User: The target is Carrier domain-containing protein, from Pseudomonadota: MRTEIEKLLIDAIEEQNLYLDEPVDLSMGNDAALYSDVGNLDSLSLITIIADIEKHILTHFSVQLRLANERDLNISNSPFSTLGSMLNYIDSKLSATLQLECDVA

The starting nanobody, numbered sequentially along its chain, is: QVQLQESGGGLVQPGGSLRLSCAASGFTFRDYVMSWVRQAPGEGREWVSYIAKTPDWTYYADSVKGRFTIARDNVKNTLYLLMDSLKSDDTAVYYCARIPLLVMDSGRHPSDFVWGQGTQVTVSS

Modelled complex:
């Protein structure tokens, strides 16, 4: 499933909560607002979280993900708007990357 | 030389179970991420599951979540795939794969993958 990735993301968010003026409230589960008009992440905190996730996935699965691009950081249409949407995006990117490596081997 | 040998495939009825094994030799097994990949007749390869060097980190394709379990034994240098609740869509040749270590600036090279010979799983319908 995505249990390990979910724990990684939650831990990264809670680390950023130490530095945010208003911490992210994760009590809504998948509906918890992250990077949106009503969420508490700004672009710097989001990029920091993404870098941490990319590093851990590289360490654990030997996979170099590229989760951040300019289009995805547009707050009005970002896949990072809620905990659920961000987890789905990470899962989709990881699955696609693994499939591409499988195809070229 | 580096070798992977799969075993445990066979013919099984829908709802049945199988355990696949992959014996690894010629490399330091515990240092590598390992994977199961399958290929159905006339189709491309489909990744099934990955397991990190630390066996608590596993990842599954949506098509097998909750039914398949990947495991490794770093003492016996063996990778396993426990398959439950098998369906006709699971019919394929199953390959054990060693995932290349990531190389700085160039990423993985496809020729650095090590694959086994494959073991046939057939779920009769």
């Amino acid at each position: 499933m995505r249990t390990e990735i979910e724990k990684l993301l939650i831990d990264a968010i809670e680390e950023q909560n130490l530095y945010l003026d208003e911490p992210v409230d994760l009590s809504m589960g998948n509906d918890a607002a992250l990077y949106s008009d009503v969420g508490n992440l700004d672009s710097l905190s989001l990029i920091t979280i993404i870098a941490d996730i990319e590093k851990h996935i590289l360490t654990h699965f030997s996979v170099q993900l590229r989760l951040a691009n300019e289009r995805d950081l547009n707050i009005s249409n970002s896949p990072f708007s809620t905990l659920g949407s961000m987890l789905n995006y990470i899962d989709s990117k990881l699955s696609a990357t693994l499939q591409l490596e499988c195809d070229v081997a | 030389q580096v070798q992977l040998q799969e075993s445990g495939g066979g013919l099984v009825q829908p709802g049945g179970s199988l355990r696949l094994s992959c014996a690894a030799s010629g490399f330091t097994f515990r240092d590598y991420v390992m994977s199961w990949v399958r290929q159905a007749p006339g189709e491309g390869r489909e990744w099934v599951s990955y397991i990190a060097k630390t066996p608590d980190w596993t990842y599954y394709a949506d098509s097998v979540k909750g039914r398949f379990t990947i495991a490794r034994d770093n003492v016996k240098n063996t990778l396993y795939l426990l398959m439950d609740s098998l369906k006709s869509d699971d019919t394929a040749v199953y390959y054990c794969a060693r995932i290349p270590l990531l190389v700085m600036d160039s990423g993985r090279h496809p020729s650095d993958f090590v694959w086994g010979q494959g073991t046939q799983v057939t779920v009769s319908s």

Reply: All structures and binding effects described here come from computational prediction, not laboratory measurement.

User: The binder's Tyr59, in CDR2, lies against the target's Phe61, Leu94 and Leu98 and hydrogen-bonds to Asp91 and Ser95. What would you anticipate from Y59F?

Reply: A predicted decline. Phenylalanine touches the target's Met1, Phe61 and Leu94, but lacks the hydroxyl for those hydrogen bonds, which probably explains the loss.

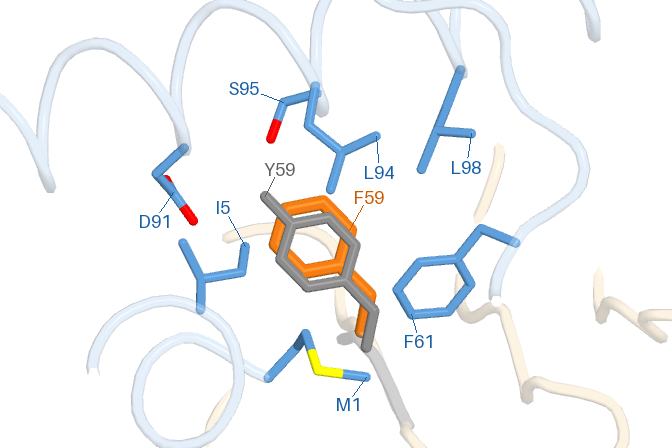
Y59F, with the old side chain gray, the new one orange, and target residues including Phe61, Asp91 and Ser95 blue. Dashes in these pictures mark polar contacts in a single prediction; some don't hold up in repeat predictions, and the text doesn't count them.

User: The binder's Arg108, in CDR3, forms a salt bridge with the target's Glu101, bonds to its Ser62 backbone and touches Val63. Is R108K likely to hurt?

Reply: Yes, it is predicted to. Lysine keeps the charge but finds no stable partner, suggesting that arginine's reach and branched tip matter.

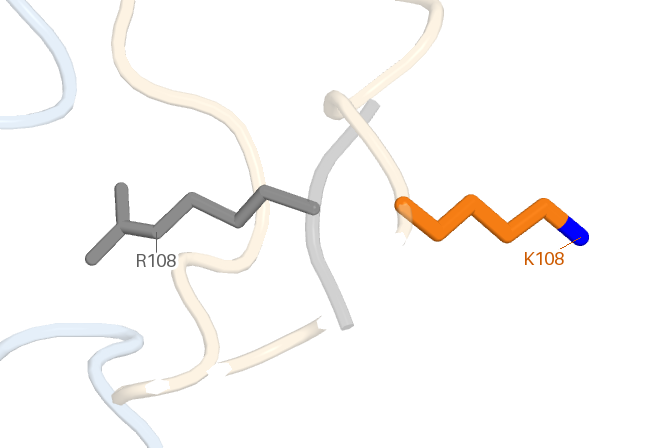
R108K, with the old binder overlaid on the new pose.

User: Neither Pro55 in CDR2 nor Val103 in CDR3 consistently contacts the target. Could P55G+V103L cost the binder some grip?

Reply: No, the modelled grip tightens, and this candidate becomes the current lead. Neither new residue makes lasting contact, so the interface does not explain the gain, and neither mutation can be credited alone.

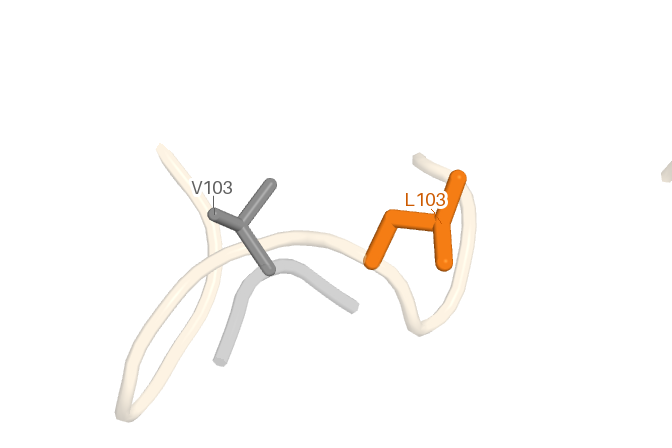
V103L, with no target residue near enough to draw.

User: In this lead, the binder's Tyr59 keeps its earlier partners and also touches the target's Met1. Evaluate Y59F here: better, worse or equivalent?

Reply: A far worse binder, by prediction. The hydrogen bonds to the target's Asp91 and Ser95 disappear again. The binder's Arg108 also loses its salt bridge and hydrogen bond, which may deepen the drop.

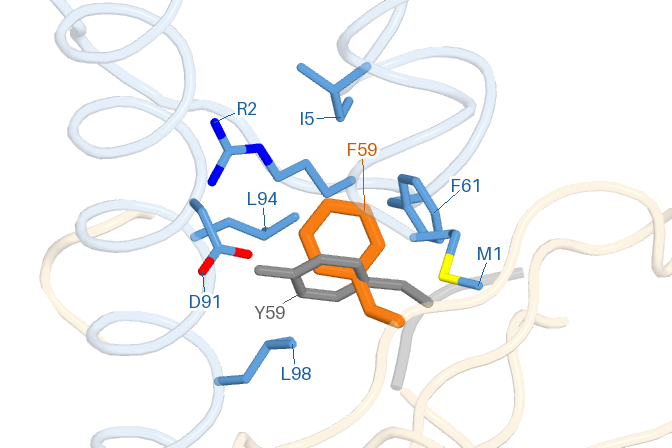
Y59F beside target residues including Met1, Phe61 and Asp91.

User: The binder's Leu101, in CDR3, has no settled contact with the target. What do you expect from L101P?

Reply: Essentially no predicted change. Proline only grazes the target's Ser62, apparently adding little, and the current lead stays.

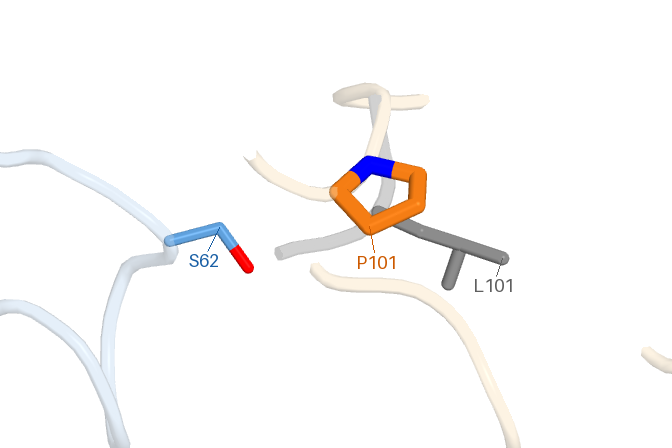
L101P beside the target's Ser62.

User: The binder's Ala52, in CDR2, rests against the target's His60. Is A52N+L101P likely to harm the interaction?

Reply: No, it is predicted to help, and both mutations enter the current lead. Asn52 keeps the His60 contact and adds a hydrogen bond to it. Since L101P alone is neutral, that bond is the likely source of the gain, though the proline could cooperate.

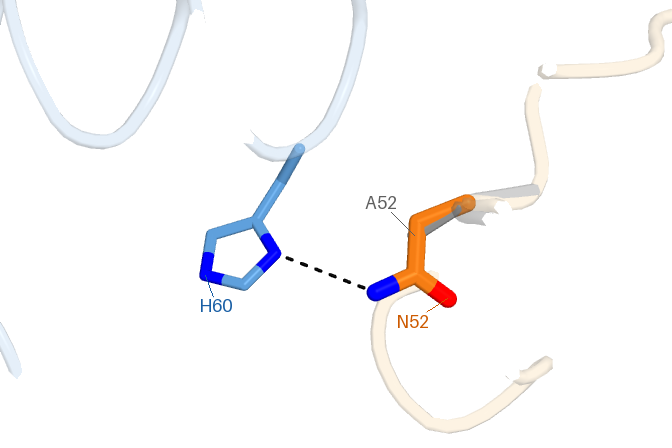
A52N beside the target's His60.

User: In CDR3, Pro110 touches the target's Val104 and Ala105, and the binder's Phe113 also meets Ala105. Could P110L+F113V loosen the grip?

Reply: Yes, the computed grip loosens sharply. Leu110 merely brushes the target's Val104, and Val113 has no lasting contact. The pair seems to fit this end of the target poorly, though their effects cannot be separated.

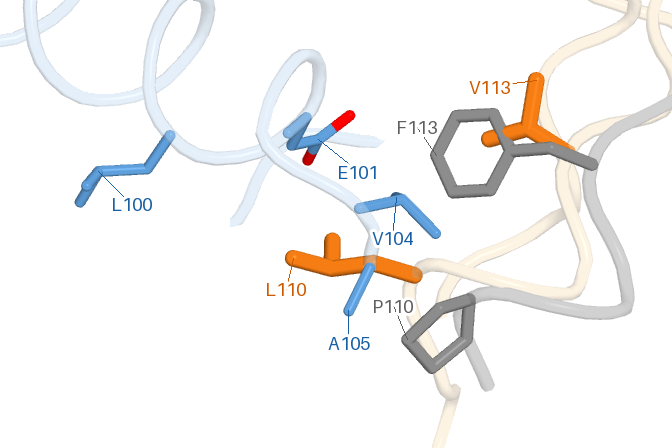
P110L+F113V near the target's Glu101, Val104 and Ala105.

User: N52A+P110I replaces the binder's Asn52, bonded to the target's His60, along with that same proline. Is it better, worse or equivalent?

Reply: Worse, in the prediction. Ala52 still touches His60 but loses the hydrogen bond, and Ile110 makes no consistent contact. Either loss could be responsible.

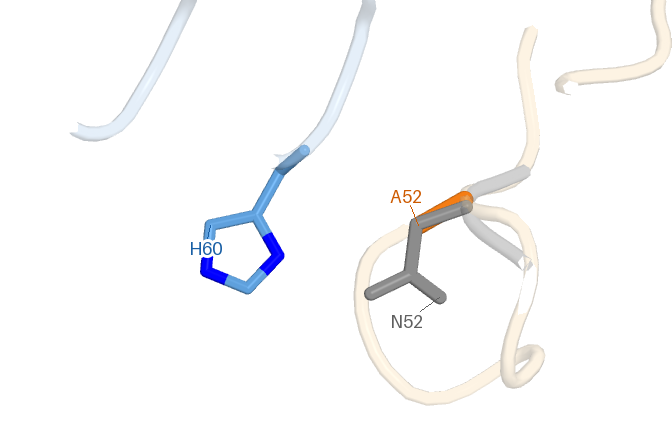
N52A beside the target's His60.

User: The binder's Pro100, in CDR3, just skims the target's Ser62. What would you anticipate from changing it alongside Asn52, in N52A+P100D?

Reply: A decline in predicted binding. Asp100 still skims Ser62, but the bond to the target's His60 goes, as does the binder's Pro110 contact with the target's Ala105. This again fits a useful role for Asn52, although removing a proline may also relax the loop.

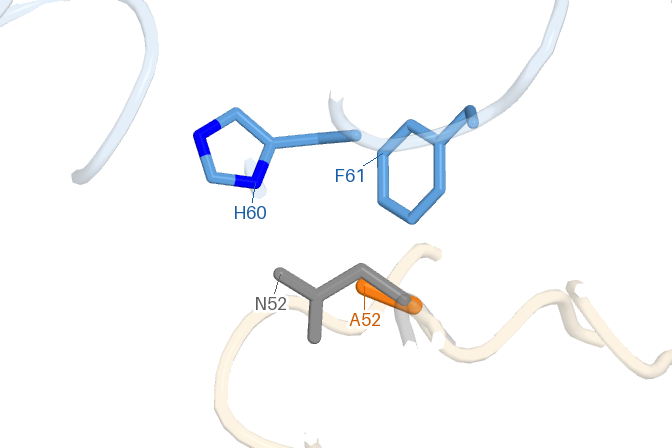
N52A near the target's His60 and Phe61.

User: In CDR3, Ile99 lightly touches the target's Phe61 and Ser62, and the binder's Pro101 grazes Ser62. Is I99L+P101R likely to hurt?

Reply: Yes, the predicted harm is large. Arg101 gains a hydrogen bond through its backbone to the target's Ser62, but Leu99 disengages, and the binder's Leu102 and Pro110 lose the target's Gln64 and Ala105, respectively. An altered loop shape is a plausible cause.

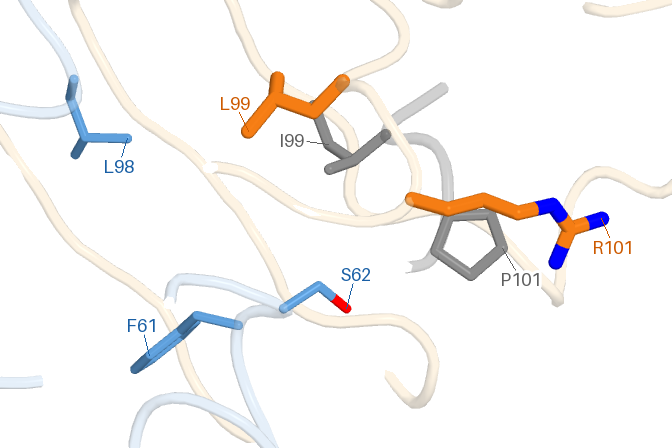
I99L+P101R near the target's Phe61, Ser62 and Leu98.

User: The binder's Tyr59 now sits among the target's Met1, Ile5, Phe61, Leu94 and Leu98, still bonded to Asp91 and Ser95. Could Y59M cost some grip?

Reply: Yes, the modelled grip is far weaker. Methionine preserves most of the nonpolar contacts but none of the hydrogen bonds. As with phenylalanine, hydrophobic contact alone appears insufficient here.

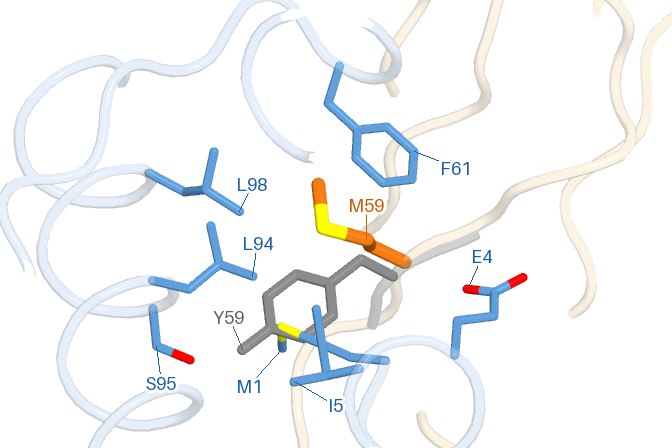
Y59M among target residues including Phe61, Leu94, Ser95 and Leu98.

User: The binder's Leu102, in CDR3, lies against the target's Leu58 and Gln64. How do you rate L102Y: better, worse or equivalent?

Reply: A better binder is predicted, and this candidate becomes the current lead. Tyr102 keeps the same partners, while the binder's Met104 gains contact with the target's Leu58. A broad ring with a polar tip may suit this partly hydrophobic, partly polar patch.

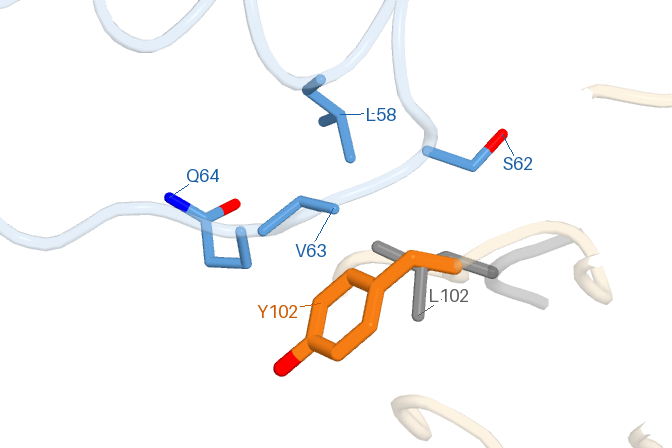
L102Y beside target residues including Leu58 and Gln64.

User: The binder's Asp56, in CDR2, brushes the target's Glu4, while its Arg108 holds the target's Glu101 and Ser62. What do you expect from D56S+R108D?

Reply: A predicted decline. Ser56 brushes Glu4 as before, but Asp108 loses both the salt bridge and the hydrogen bond. Reversing the charge near the target's Glu101 is the likelier cause, though this candidate does not isolate it.

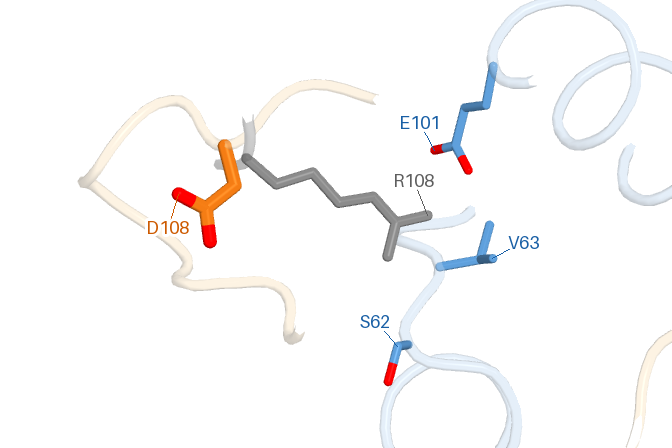
R108D near the target's Ser62, Val63 and Glu101.

User: The binder's Trp57, in CDR2, covers the target's Glu4, Leu8, His60 and Phe61. Would W57S damage the interaction?

Reply: Yes, severely, according to the prediction. Serine hydrogen-bonds to the target's Glu4 and His60 and still touches Phe61, but no longer reaches Leu8. The new bonds apparently cannot replace a large ring spanning neighbouring helices.

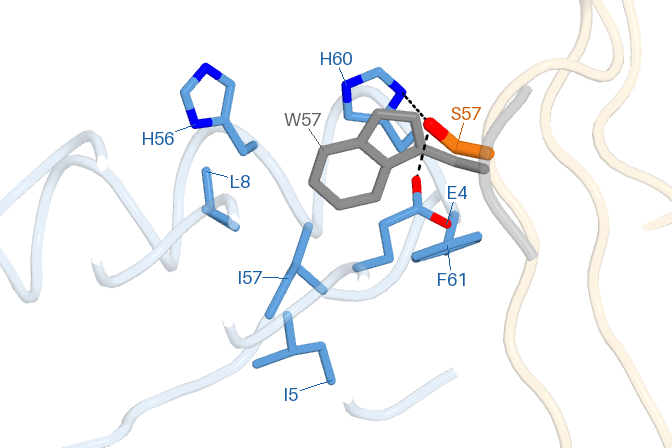
W57S among target residues including Glu4, Leu8, His60 and Phe61.

User: The binder's Tyr50, in CDR2, contacts the target's Phe61 and Leu98, and nearby Asn52 bonds to the target's His60. Could Y50F+N52Y weaken the hold?

Reply: Yes, the expected hold is much weaker. The binder cannot be placed reliably on the target, so no contacts are available to explain the result or single out either mutation.

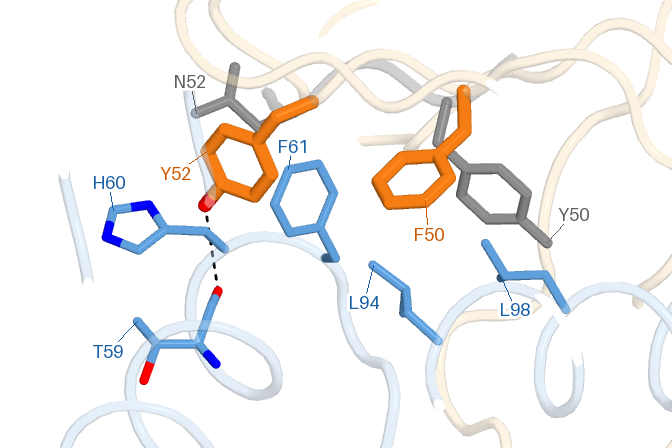
Y50F+N52Y with target residues including His60, Phe61 and Leu98.

User: The binder's Ile99 grazes the target's Phe61 and Ser62, and its Phe113 rests against the target's Glu101 and Ala105. Evaluate I99L+F113R: better, worse or equivalent?

Reply: Far worse, as modelled. Leu99 only skims Phe61, and Arg113 trades the ring's contacts for a hydrogen bond to the target's Glu101 backbone. Losing aromatic surface may be costly, but I99L also appears in another much weaker candidate, so the cause is unresolved.

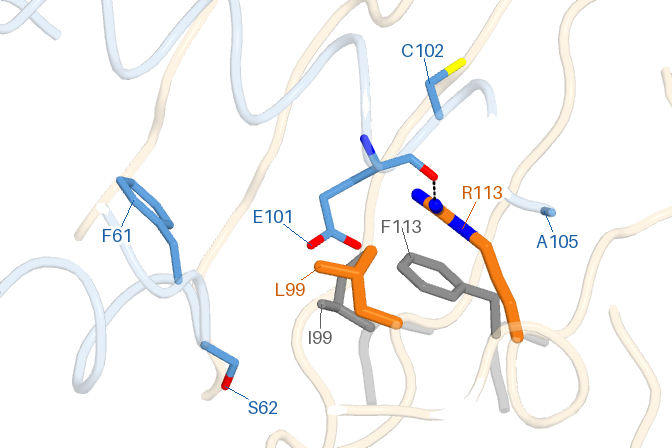
I99L+F113R near target residues including Phe61, Glu101 and Ala105.

User: What would you anticipate from Y50S, replacing the binder's ring beside the target's Phe61 and Leu98?

Reply: A steep predicted decline. Serine keeps Phe61 but loses Leu98, and the binder's framework Trp47 loses its bond to the target's Ser95 backbone and its contact with Cys102. The ring probably both fills space and supports its neighbour.

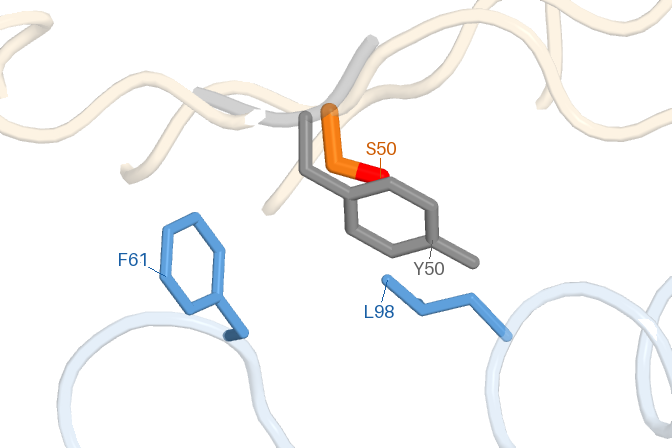
Y50S beside the target's Phe61 and Leu98.

User: Which candidate is best overall?

Reply: The current lead, carrying A52N+P55G+L101P+L102Y+V103L, is predicted to bind far better than the start, with a confidently modelled interface: QVQLQESGGGLVQPGGSLRLSCAASGFTFRDYVMSWVRQAPGEGREWVSYINKTGDWTYYADSVKGRFTIARDNVKNTLYLLMDSLKSDDTAVYYCARIPPYLMDSGRHPSDFVWGQGTQVTVSS

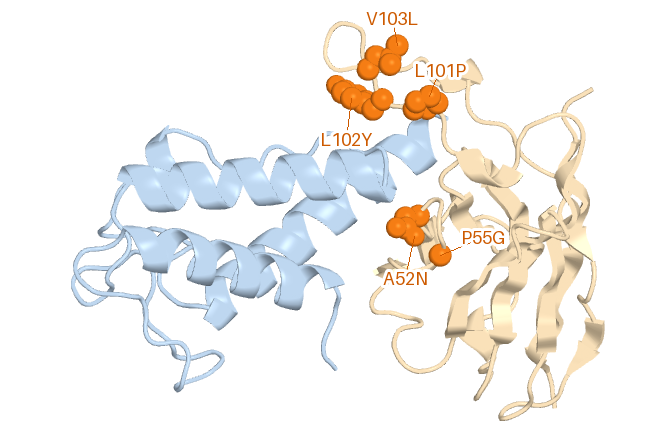
The whole final complex, with the target pale blue, the binder pale orange and side chains that differ from the start as orange spheres.

User: What does this target want from a binder?

Reply: The predictions favor large aromatics around the target's Phe61. The binder's Tyr50, Trp57 and Tyr59 supply them, with Tyr59 apparently needing its hydroxyl for the target's Asp91 and Ser95. They also favor well-placed polar groups: asparagine at binder position 52 for the target's His60, and arginine at 108 for the target's Glu101 and Ser62.

In CDR3, tyrosine is preferred over leucine at 102. Ile99, Pro110 and Phe113 seem worth keeping, as do Leu103 and CDR2's Gly55, though that evidence comes only from paired mutations. The framework's Arg45, Trp47 and Trp115 also contact the target, but no candidate varies them.

The predictions argue against shrinking the binder's aromatic residues, even in exchange for new hydrogen bonds, and against assuming that similar side chains are interchangeable, as phenylalanine at 59 and lysine at 108 show.